# Shaping a minibinder for an Alicyclobacillus protein-tyrosine phosphatase

The target was a protein-tyrosine phosphatase from Alicyclobacillus.

Target sequence: MHILFVCTGNTCRSPMAAAFLRRRVEERGLPWRVDSAGLMAMDGAPMTEHAANALSRRQVRAEGHQAKRLTREMLRESDLVLTMSRSHRDALVQVFPELADKVYTLYAFAHDVPEREAQDVADPFGGGEAEYEACASQLADLVDLAFERLLRTTAQGPEEGPEVKGDGASSEGD

Starting binder sequence: EKIYNKEEMLKILKNQKKKIKEEGGVFKYDDIFISVLDEFIEKFKKKDEITEEDLEELERKFDEKFEELRQ

Predicted structure:
């Protein structure tokens, strides 16, 4: 499973989202790849200081993040593309309509609602620490919902349940 | 306060412009991306230090132009 988060600059929203999902994936030992990119990203740019601090306060690893410009190949290699806004999704679908079935806003995917009901993850730029913290909190919640949905719908999640409980004696045919 | 090396940041901006021209990307938005890069290359040449605030302004400009096209 290869999940790609997309925003504009790949220095704040999408790398935070990727870090949150990567943590959940690592906790479960899943063989999923989690990446992020930006429509207008500066290759090699670091995560913004405020975003890095918001992750650090949550003890979420994101050291060494380097921004990447989104390419057609990244989109084609991904199984699922999650954008921070409707504008991001609309732009991708307009240019690559053949990829529409795997491109969702994070909000719509997380809440399992139509794209017309999606809300944006607002860009926290221009705000202070409080705005970045609110953005990080929103992303963490949305990513947790998205992760739960992915577990239910992939082979990594399905199970009959743990080992059938108990002693067969309680249900033996008499 | 985070301070970025001017020469390294200019190199990053110029390299990104070169990559867009050579590789292409989301074609509809390439011209806008290059236009904003050119603007900030000139702005950064005039500064001694590049701050977090300067990078925030750059990304805000990208978002602003991106939203104008979506409308």
């Amino acid at each position: 499973m290869h999940i790609l988060f997309v925003c504009t600059g790949n220095t704040c929203r999408s790398p935070m989202a990727a870090a949150f999902l990567r943590r959940r994936v690592e906790e479960r030992g899943l063989p999923w790849r989690v990446d992020s990119a930006g429509l207008m990203a500066m290759d090699g740019a670091p995560m913004t200081e405020h975003a890095a601090n918001a992750l650090s306060r949550r003890q979420v690893r994101a050291e060494g993040h380097q921004a990447k410009r989104l390419t057609r190949e990244m989109l084609r290699e991904s199984d699922l593309v999650l954008t921070m806004s409707r504008s991001h999704r609309d732009a991708l679908v307009q240019v690559f309509p053949e990829l529409a079935d795997k491109v969702y806003t994070l909000y719509a995917f997380a809440h399992d609602v139509p794209e017309r009901e999606a809300q944006d993850v607002a860009d926290p730029f221009g705000g202070g620490e409080a705005e970045y913290e609110a953005c990080a909190s929103q992303l963490a919640d949305l990513v947790d919902l998205a992760f739960e949905r992915l577990l239910r719908t992939t082979a990594q999640g399905p199970e009959e349940g743990p080992e059938v409980k108990g002693d067969g004696a309680s249900s033996e045919g008499d | 306060e985070k301070i970025y090396n001017k020469e390294e940041m200019l190199k990053i901006l110029k390299n990104q412009k070169k990559k867009i021209k050579e590789e292409g990307g989301v074609f509809k938005y390439d011209d806008i991306f290059i236009s904003v890069l050119d603007e900030f290359i000139e702005k950064f040449k005039k500064k001694d230090e590049i701050t977090e605030e300067d990078l925030e302004e750059l990304e805000r400009k990208f978002d602003e132009k991106f939203e104008e096209l979506r409308q």

All structures and outcomes described here were predicted by computer, and none was measured in an experiment.

## Helix 3 and the binder's loops

Trial 1 made the substitution E52R in binder helix 3. The starting sequence, which served as the working design, had no reliable modelled position on the target, so neither E52 nor any other residue had known partners. With E52R present, the binder's hold on the target was predicted to stay about the same. Reversing the charge left the placement uncertain, and the substitution was not kept.

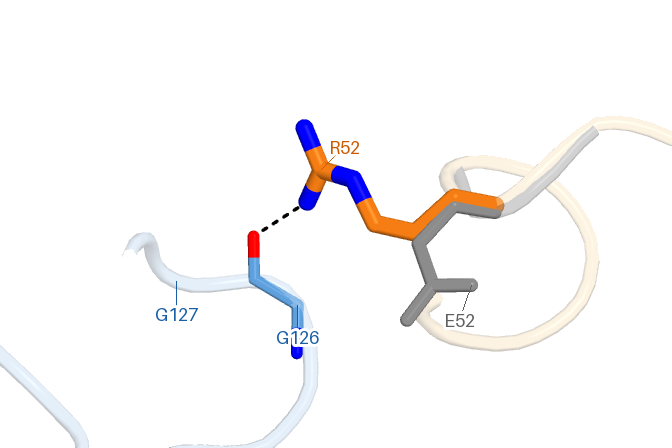
Binder E52R near target G126 and G127, with the old binder laid onto the new pose, the old side chain in gray, the new one in orange and target residues in blue. Here and below, any dashes link polar atoms that lie close in one sampled model; the discussion ignores those that don't recur across predictions.

Trial 2 tested G24L, at a loop glycine with no assignable contacts. The variant was expected to bind about as well as the working design. Leucine adds a hydrophobic side chain and restricts the backbone, but the binder still had no settled position, and G24 stayed.

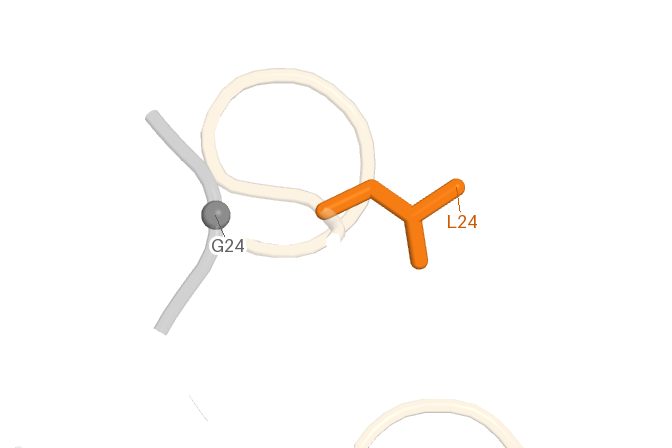
Binder G24L, with no target residue close enough to be drawn.

Trial 3 applied E52A to the same unplaced glutamate as trial 1. Predicted binding was steady. A52 made no consistent contact with the target, so removing the charge and most of the side chain offered no reason to change the working design.

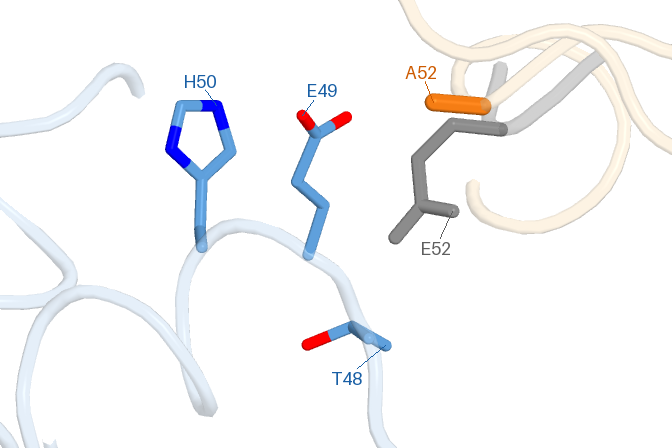
Binder E52A with target T48, E49 and H50.

Trial 4 put an aromatic ring at that position with E52Y. The calculations suggested essentially unchanged binding, again without a dependable pose, and E52 was retained. Positive, small and aromatic replacements had now fared alike, suggesting that this position was not what limited the starting design.

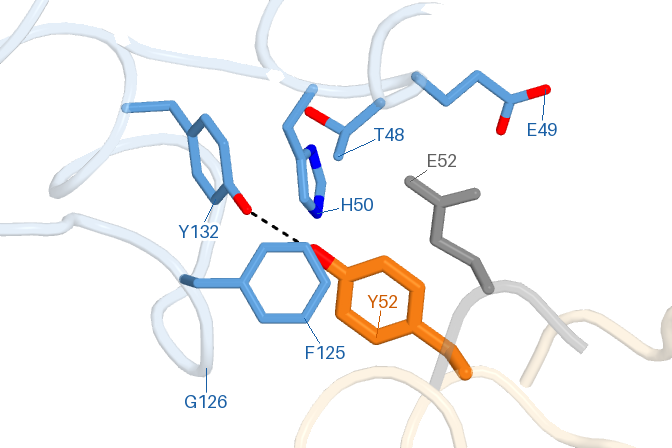
Binder E52Y with target T48, E49, H50, F125, G126 and Y132.

Trial 5 combined Y4S+E23P, the first in a loop and the second in helix 1, neither at a residue with established partners. According to the model, the pair probably impaired recognition of the target, and it was dropped. No clear pose emerged to explain why. Serine gives up an aromatic surface and proline cannot donate a helical backbone hydrogen bond, so either could have been responsible.

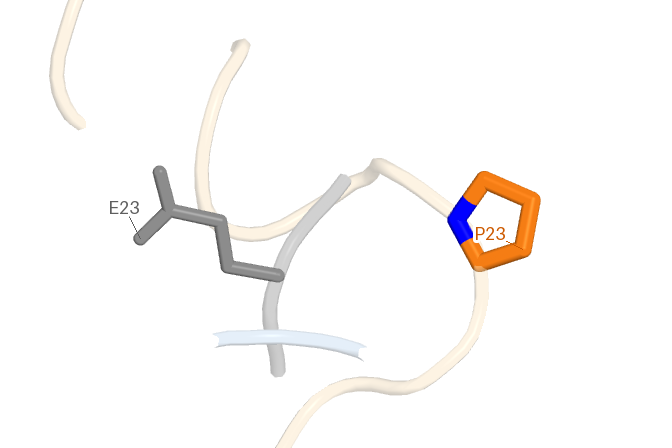
Binder E23P, with the old binder laid onto the new pose and no target residue close enough to be drawn.

Trial 6 tested E67D in helix 3, where the glutamate's contacts were likewise unknown. With this substitution, the binder's grip was predicted to hold at about its previous level. Aspartate keeps the charge on a shorter side chain, and this modest change left the docking unresolved. It was not carried forward.

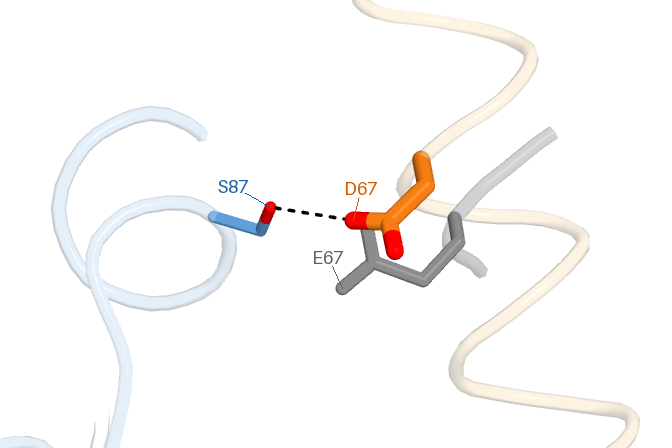
Binder E67D with target S87.

## Side chains along the three helices

Trial 7 introduced F33G in helix 2, at a phenylalanine with no defined target partners. The variant was predicted to bind less avidly than the working design and was set aside. Its pose remained uncertain, but glycine both removes a large hydrophobic ring and favors helices poorly, which could have harmed the binding surface or the fold.

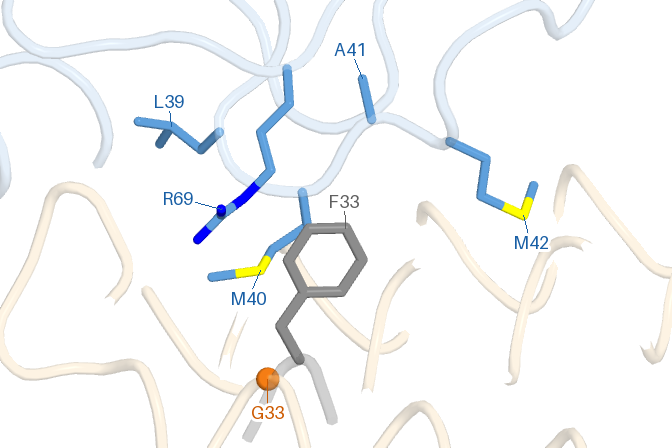
Binder F33G with target L39, M40, A41, M42 and R69.

Trial 8 made L13K in helix 1, where the leucine could not be placed against the target. Computed binding was lower, so L13 remained. There were no trustworthy contacts to interpret, although a charged lysine would be costly at a position that needed to be buried.

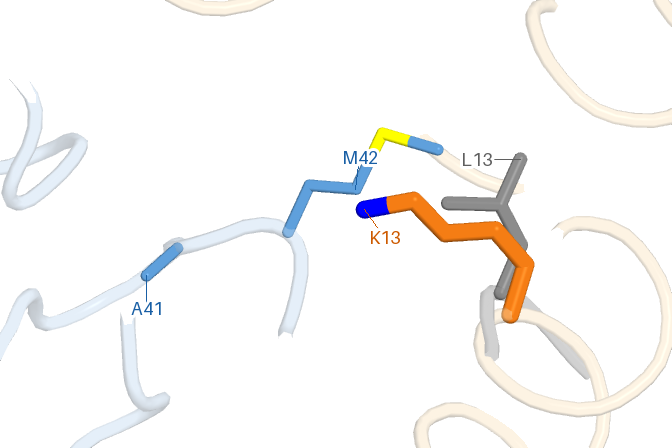
Binder L13K near target A41 and M42, with the old binder laid onto the new pose.

Trial 9 tested R70G at the end of helix 3, where the arginine had no assigned partner. The substitution was predicted to leave binding about unchanged, and it was not adopted. G70 formed no lasting contact with the target. Losing a whole side chain apparently cost little in a binder that had no settled interface.

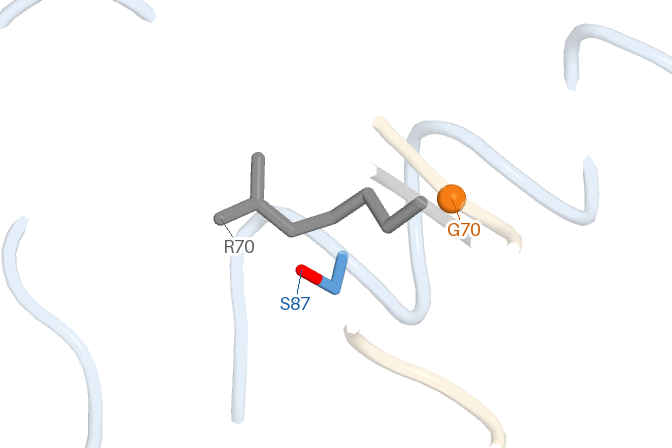
Binder R70G with target S87.

Trial 10 applied I20V to helix 1, at an isoleucine whose contacts were undetermined. In the model, it probably left recognition of the target much as it was. V20 rested against target R69, whose long side chain offers some nonpolar surface, but that contact brought no evident gain and I20 was kept.

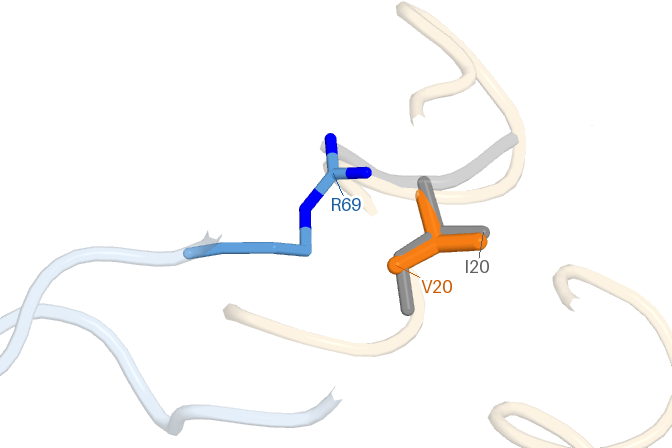
Binder I20V with target R69.

Trial 11 combined I12L+E59N, in helices 1 and 3 respectively, at two more residues without known partners. With both present, the binder's hold was predicted to tighten greatly, and the variant became the working design.

Binder L12 packed against target G44, while binder N59 hydrogen-bonded to target T11 and lay against F125. A glycine leaves the target's backbone exposed, and leucine may have fitted that surface better than the β-branched isoleucine. Asparagine is shorter than glutamate and uncharged, so it may have been easier to bury beside an aromatic ring while still pairing with a threonine. Neither substitution was tried alone, and the gain could be credited only to the pair.

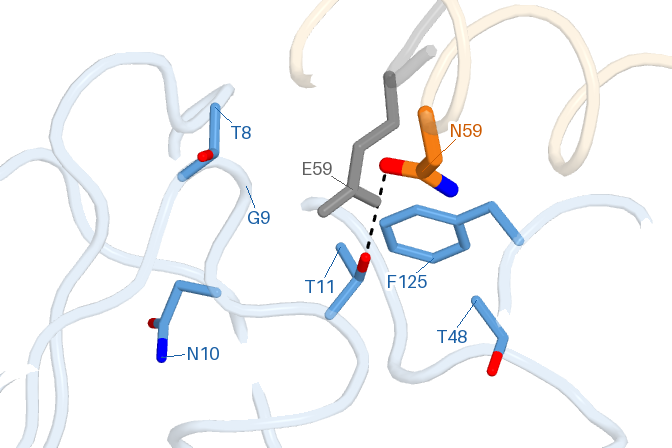
Binder E59N with target T8, G9, N10, T11, T48 and F125.

## The loop between helices 1 and 2

Trial 12 tested V26P, at a loop valine that only grazed target R72 and V95. The variant was expected to bind more avidly than the working design, and it took over that role.

Binder P26 packed against target F96, and the neighboring binder F27 gained contacts with target L39, L70 and L92. Proline restricts the backbone and often stacks well on aromatic rings, so it may have held the loop in a shape that presented F27 to this hydrophobic patch. The rearrangement cost the salt bridge from binder E23 to target R69, the packing of binder Y29 on target L39, and the hydrogen bond from binder R70 to target S87. The new nonpolar packing apparently outweighed those losses.

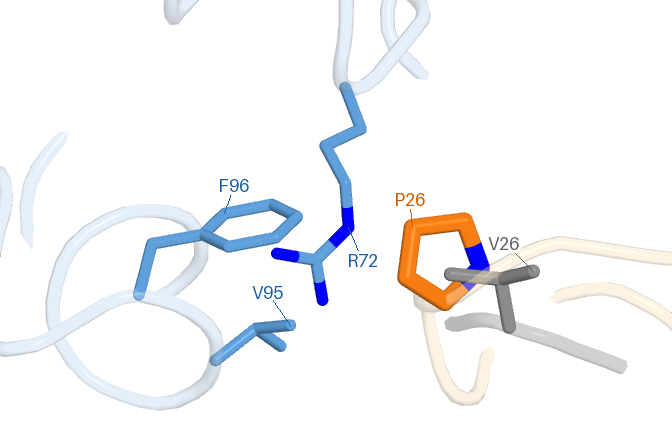
Binder V26P with target R72, V95 and F96.

## The faces of helices 1 and 3

Trial 13 combined L13I+E56I. Binder L13 packed against target M42. Binder E56 lay against target Y132 and hydrogen-bonded both to that residue and to the backbone of G126. For this pair, predicted binding was far lower, and the working design stood.

I13 still touched target M42, whereas I56 packed on target F125 and could make neither hydrogen bond. Binder N59 and D63 both lost their packing on F125. Binder Q16 gained a hydrogen bond to the backbone of target A41 and a contact with D43, which evidently did not compensate. Losing the glutamate's polar anchors was a plausible cause, although the branched side chain at position 13 could also have contributed.

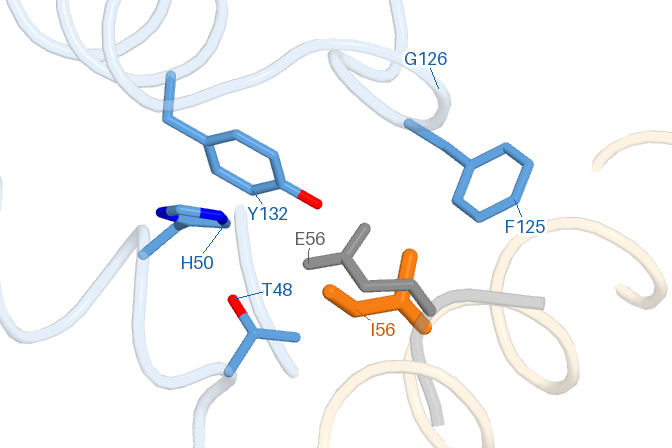
Binder E56I with target T48, H50, F125, G126 and Y132.

Trial 14 made Q16E in helix 1. The glutamine packed against target M42 and hydrogen-bonded to the backbone of D43. The calculations predicted much weaker binding, and the substitution was rejected.

The variant no longer had a reliable position on the target. Glutamate is nearly the same shape as glutamine, but it lacks the amide hydrogen-bond donor and carries a negative charge. That charge would have been poorly accommodated between a hydrophobic methionine and an acidic aspartate, which probably explained so large an effect from so small a change.

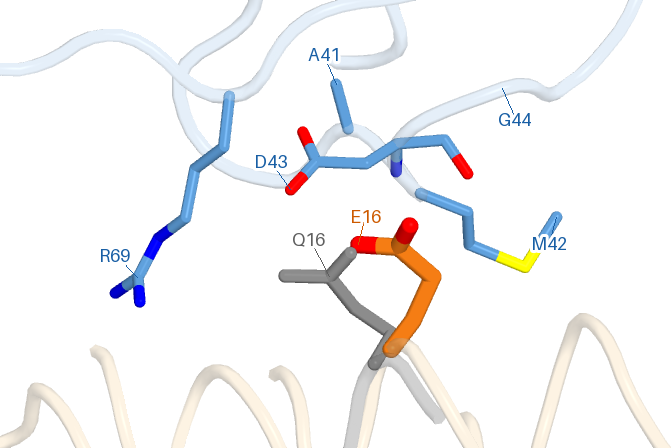
Binder Q16E near target A41, M42, D43, G44 and R69, with the variant laid onto the earlier design's pose.

Trial 15 tested L55Y in helix 3, where the leucine made only glancing contact with target P46. The model indicated that it probably enhanced recognition of the target, and the variant became the working design.

Binder Y55 packed against target P46 and T48 and hydrogen-bonded to the backbone of P46. Tyrosine seemed to suit this loop because its ring covered surface that leucine scarcely reached, while its hydroxyl could pair with an exposed carbonyl. Nearby, binder Y4 and E52 gained hydrogen bonds to the backbones of target E49 and H50 respectively, and binder L12 added packing on target A45. A close approach of like charges, binder E52 and target E49, disappeared, as did the packing of binder D63 on target T8.

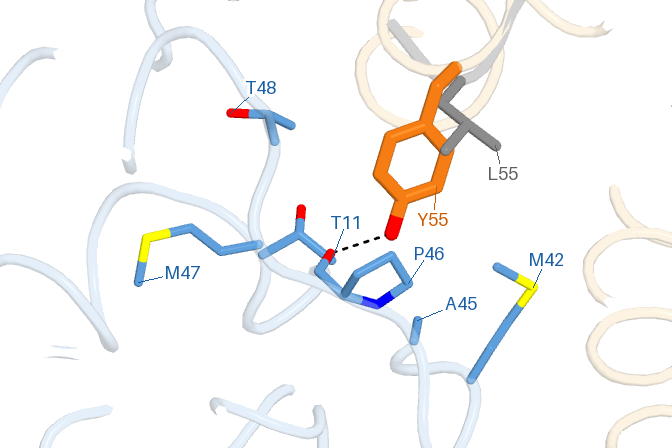
Binder L55Y with target T11, M42, A45, P46, M47 and T48.

Trial 16 combined I20L+R70Y. Binder I20 only brushed target R69, while binder R70 lay along target S87, D90 and A91 and hydrogen-bonded to Q94. With the two substitutions, the binder's hold was predicted to remain about the same, so neither was kept.

L20 packed against target R69, and Y70 retained S87 and A91 but gave up D90 and Q94. Binder F27 also lost contact with target L70, and binder F33 with target R69. Gains and losses may have cancelled, though the earlier neutral results for I20V and R70G were also consistent with two tolerant positions.

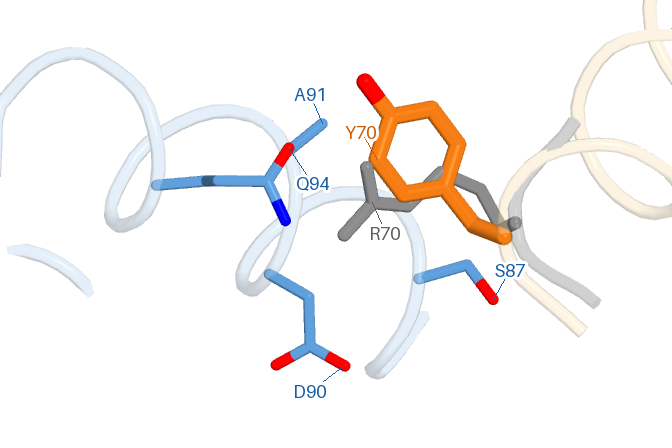
Binder R70Y with target S87, D90, A91 and Q94.

Trial 17 combined E56K+F62H in helix 3. Binder E56 hydrogen-bonded to target H50, Y132 and the backbone of G126, and also packed on Y132. Binder F62 packed against target M40 and M42. The variant was expected to bind far less avidly than the working design and was discarded.

It had no dependable pose. Lysine cannot accept the hydrogen bonds that a carboxylate does, and histidine is a smaller, more polar partner for two methionines. Either change could have undone the interface. Both variants that replaced E56 had fared very poorly, but each carried a second substitution.

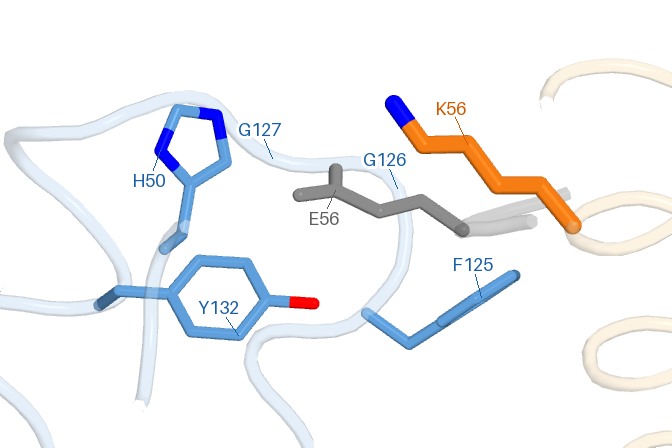
Binder E56K with target H50, F125, G126, G127 and Y132.

## The assembled interface

The best design overall was the one from trial 15, carrying I12L+V26P+L55Y+E59N. It was predicted to bind far better than the starting sequence, and its interface was modelled with confidence.

Final binder sequence: EKIYNKEEMLKLLKNQKKKIKEEGGPFKYDDIFISVLDEFIEKFKKKDEITEEDYEELNRKFDEKFEELRQ

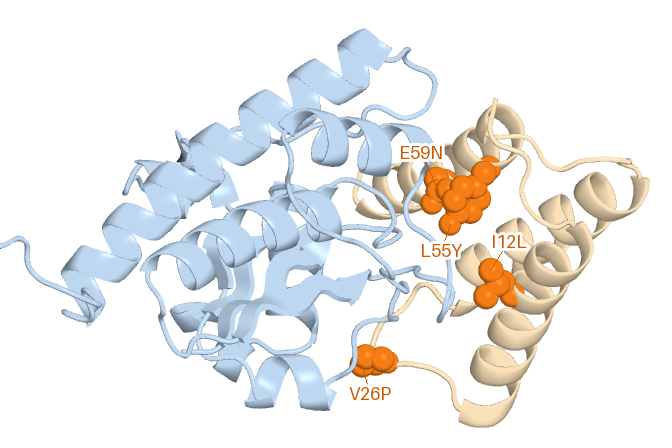
The whole final complex, with the target in pale blue, the binder in pale orange and the side chains that differ from the start as orange spheres.

The predictions favored hydrophobic cover for the target's L39 to M42 stretch. Binder L13, L37, L58 and F62 gathered around target M42, and binder Y29, F33, F62 and F66 around target M40. Beside these, the target's L70, L92, V95 and F96 patch suited an aromatic residue at binder position 27, preceded by a proline. Farther along the target, the G44 to T48 loop suited leucine at binder position 12 and tyrosine at 55, which supplied both packing and a backbone hydrogen bond.

The polar sites called for closely matched groups. The models favored neutral amides at binder position 16, against the backbone of target D43, and at 59, against target T11, although N59 was tested only together with L12. They also supported keeping glutamate at binder position 56, facing target H50, G126 and Y132. Salt bridges from binder K19, D30 and D63 to target D43, R69 and R13 respectively completed the interface, but were never varied. Substitutions at binder positions 20, 24, 52, 67 and 70 changed little, mostly in trials made before the pose had settled.

The predictions argued most directly against a negative charge at binder position 16, lysine at 13 and glycine at 33. Less certainly, because the evidence came from paired substitutions, they discouraged a hydrophobic or positive residue at 56, a polar ring at 62, and the combination of serine at 4 with proline at 23.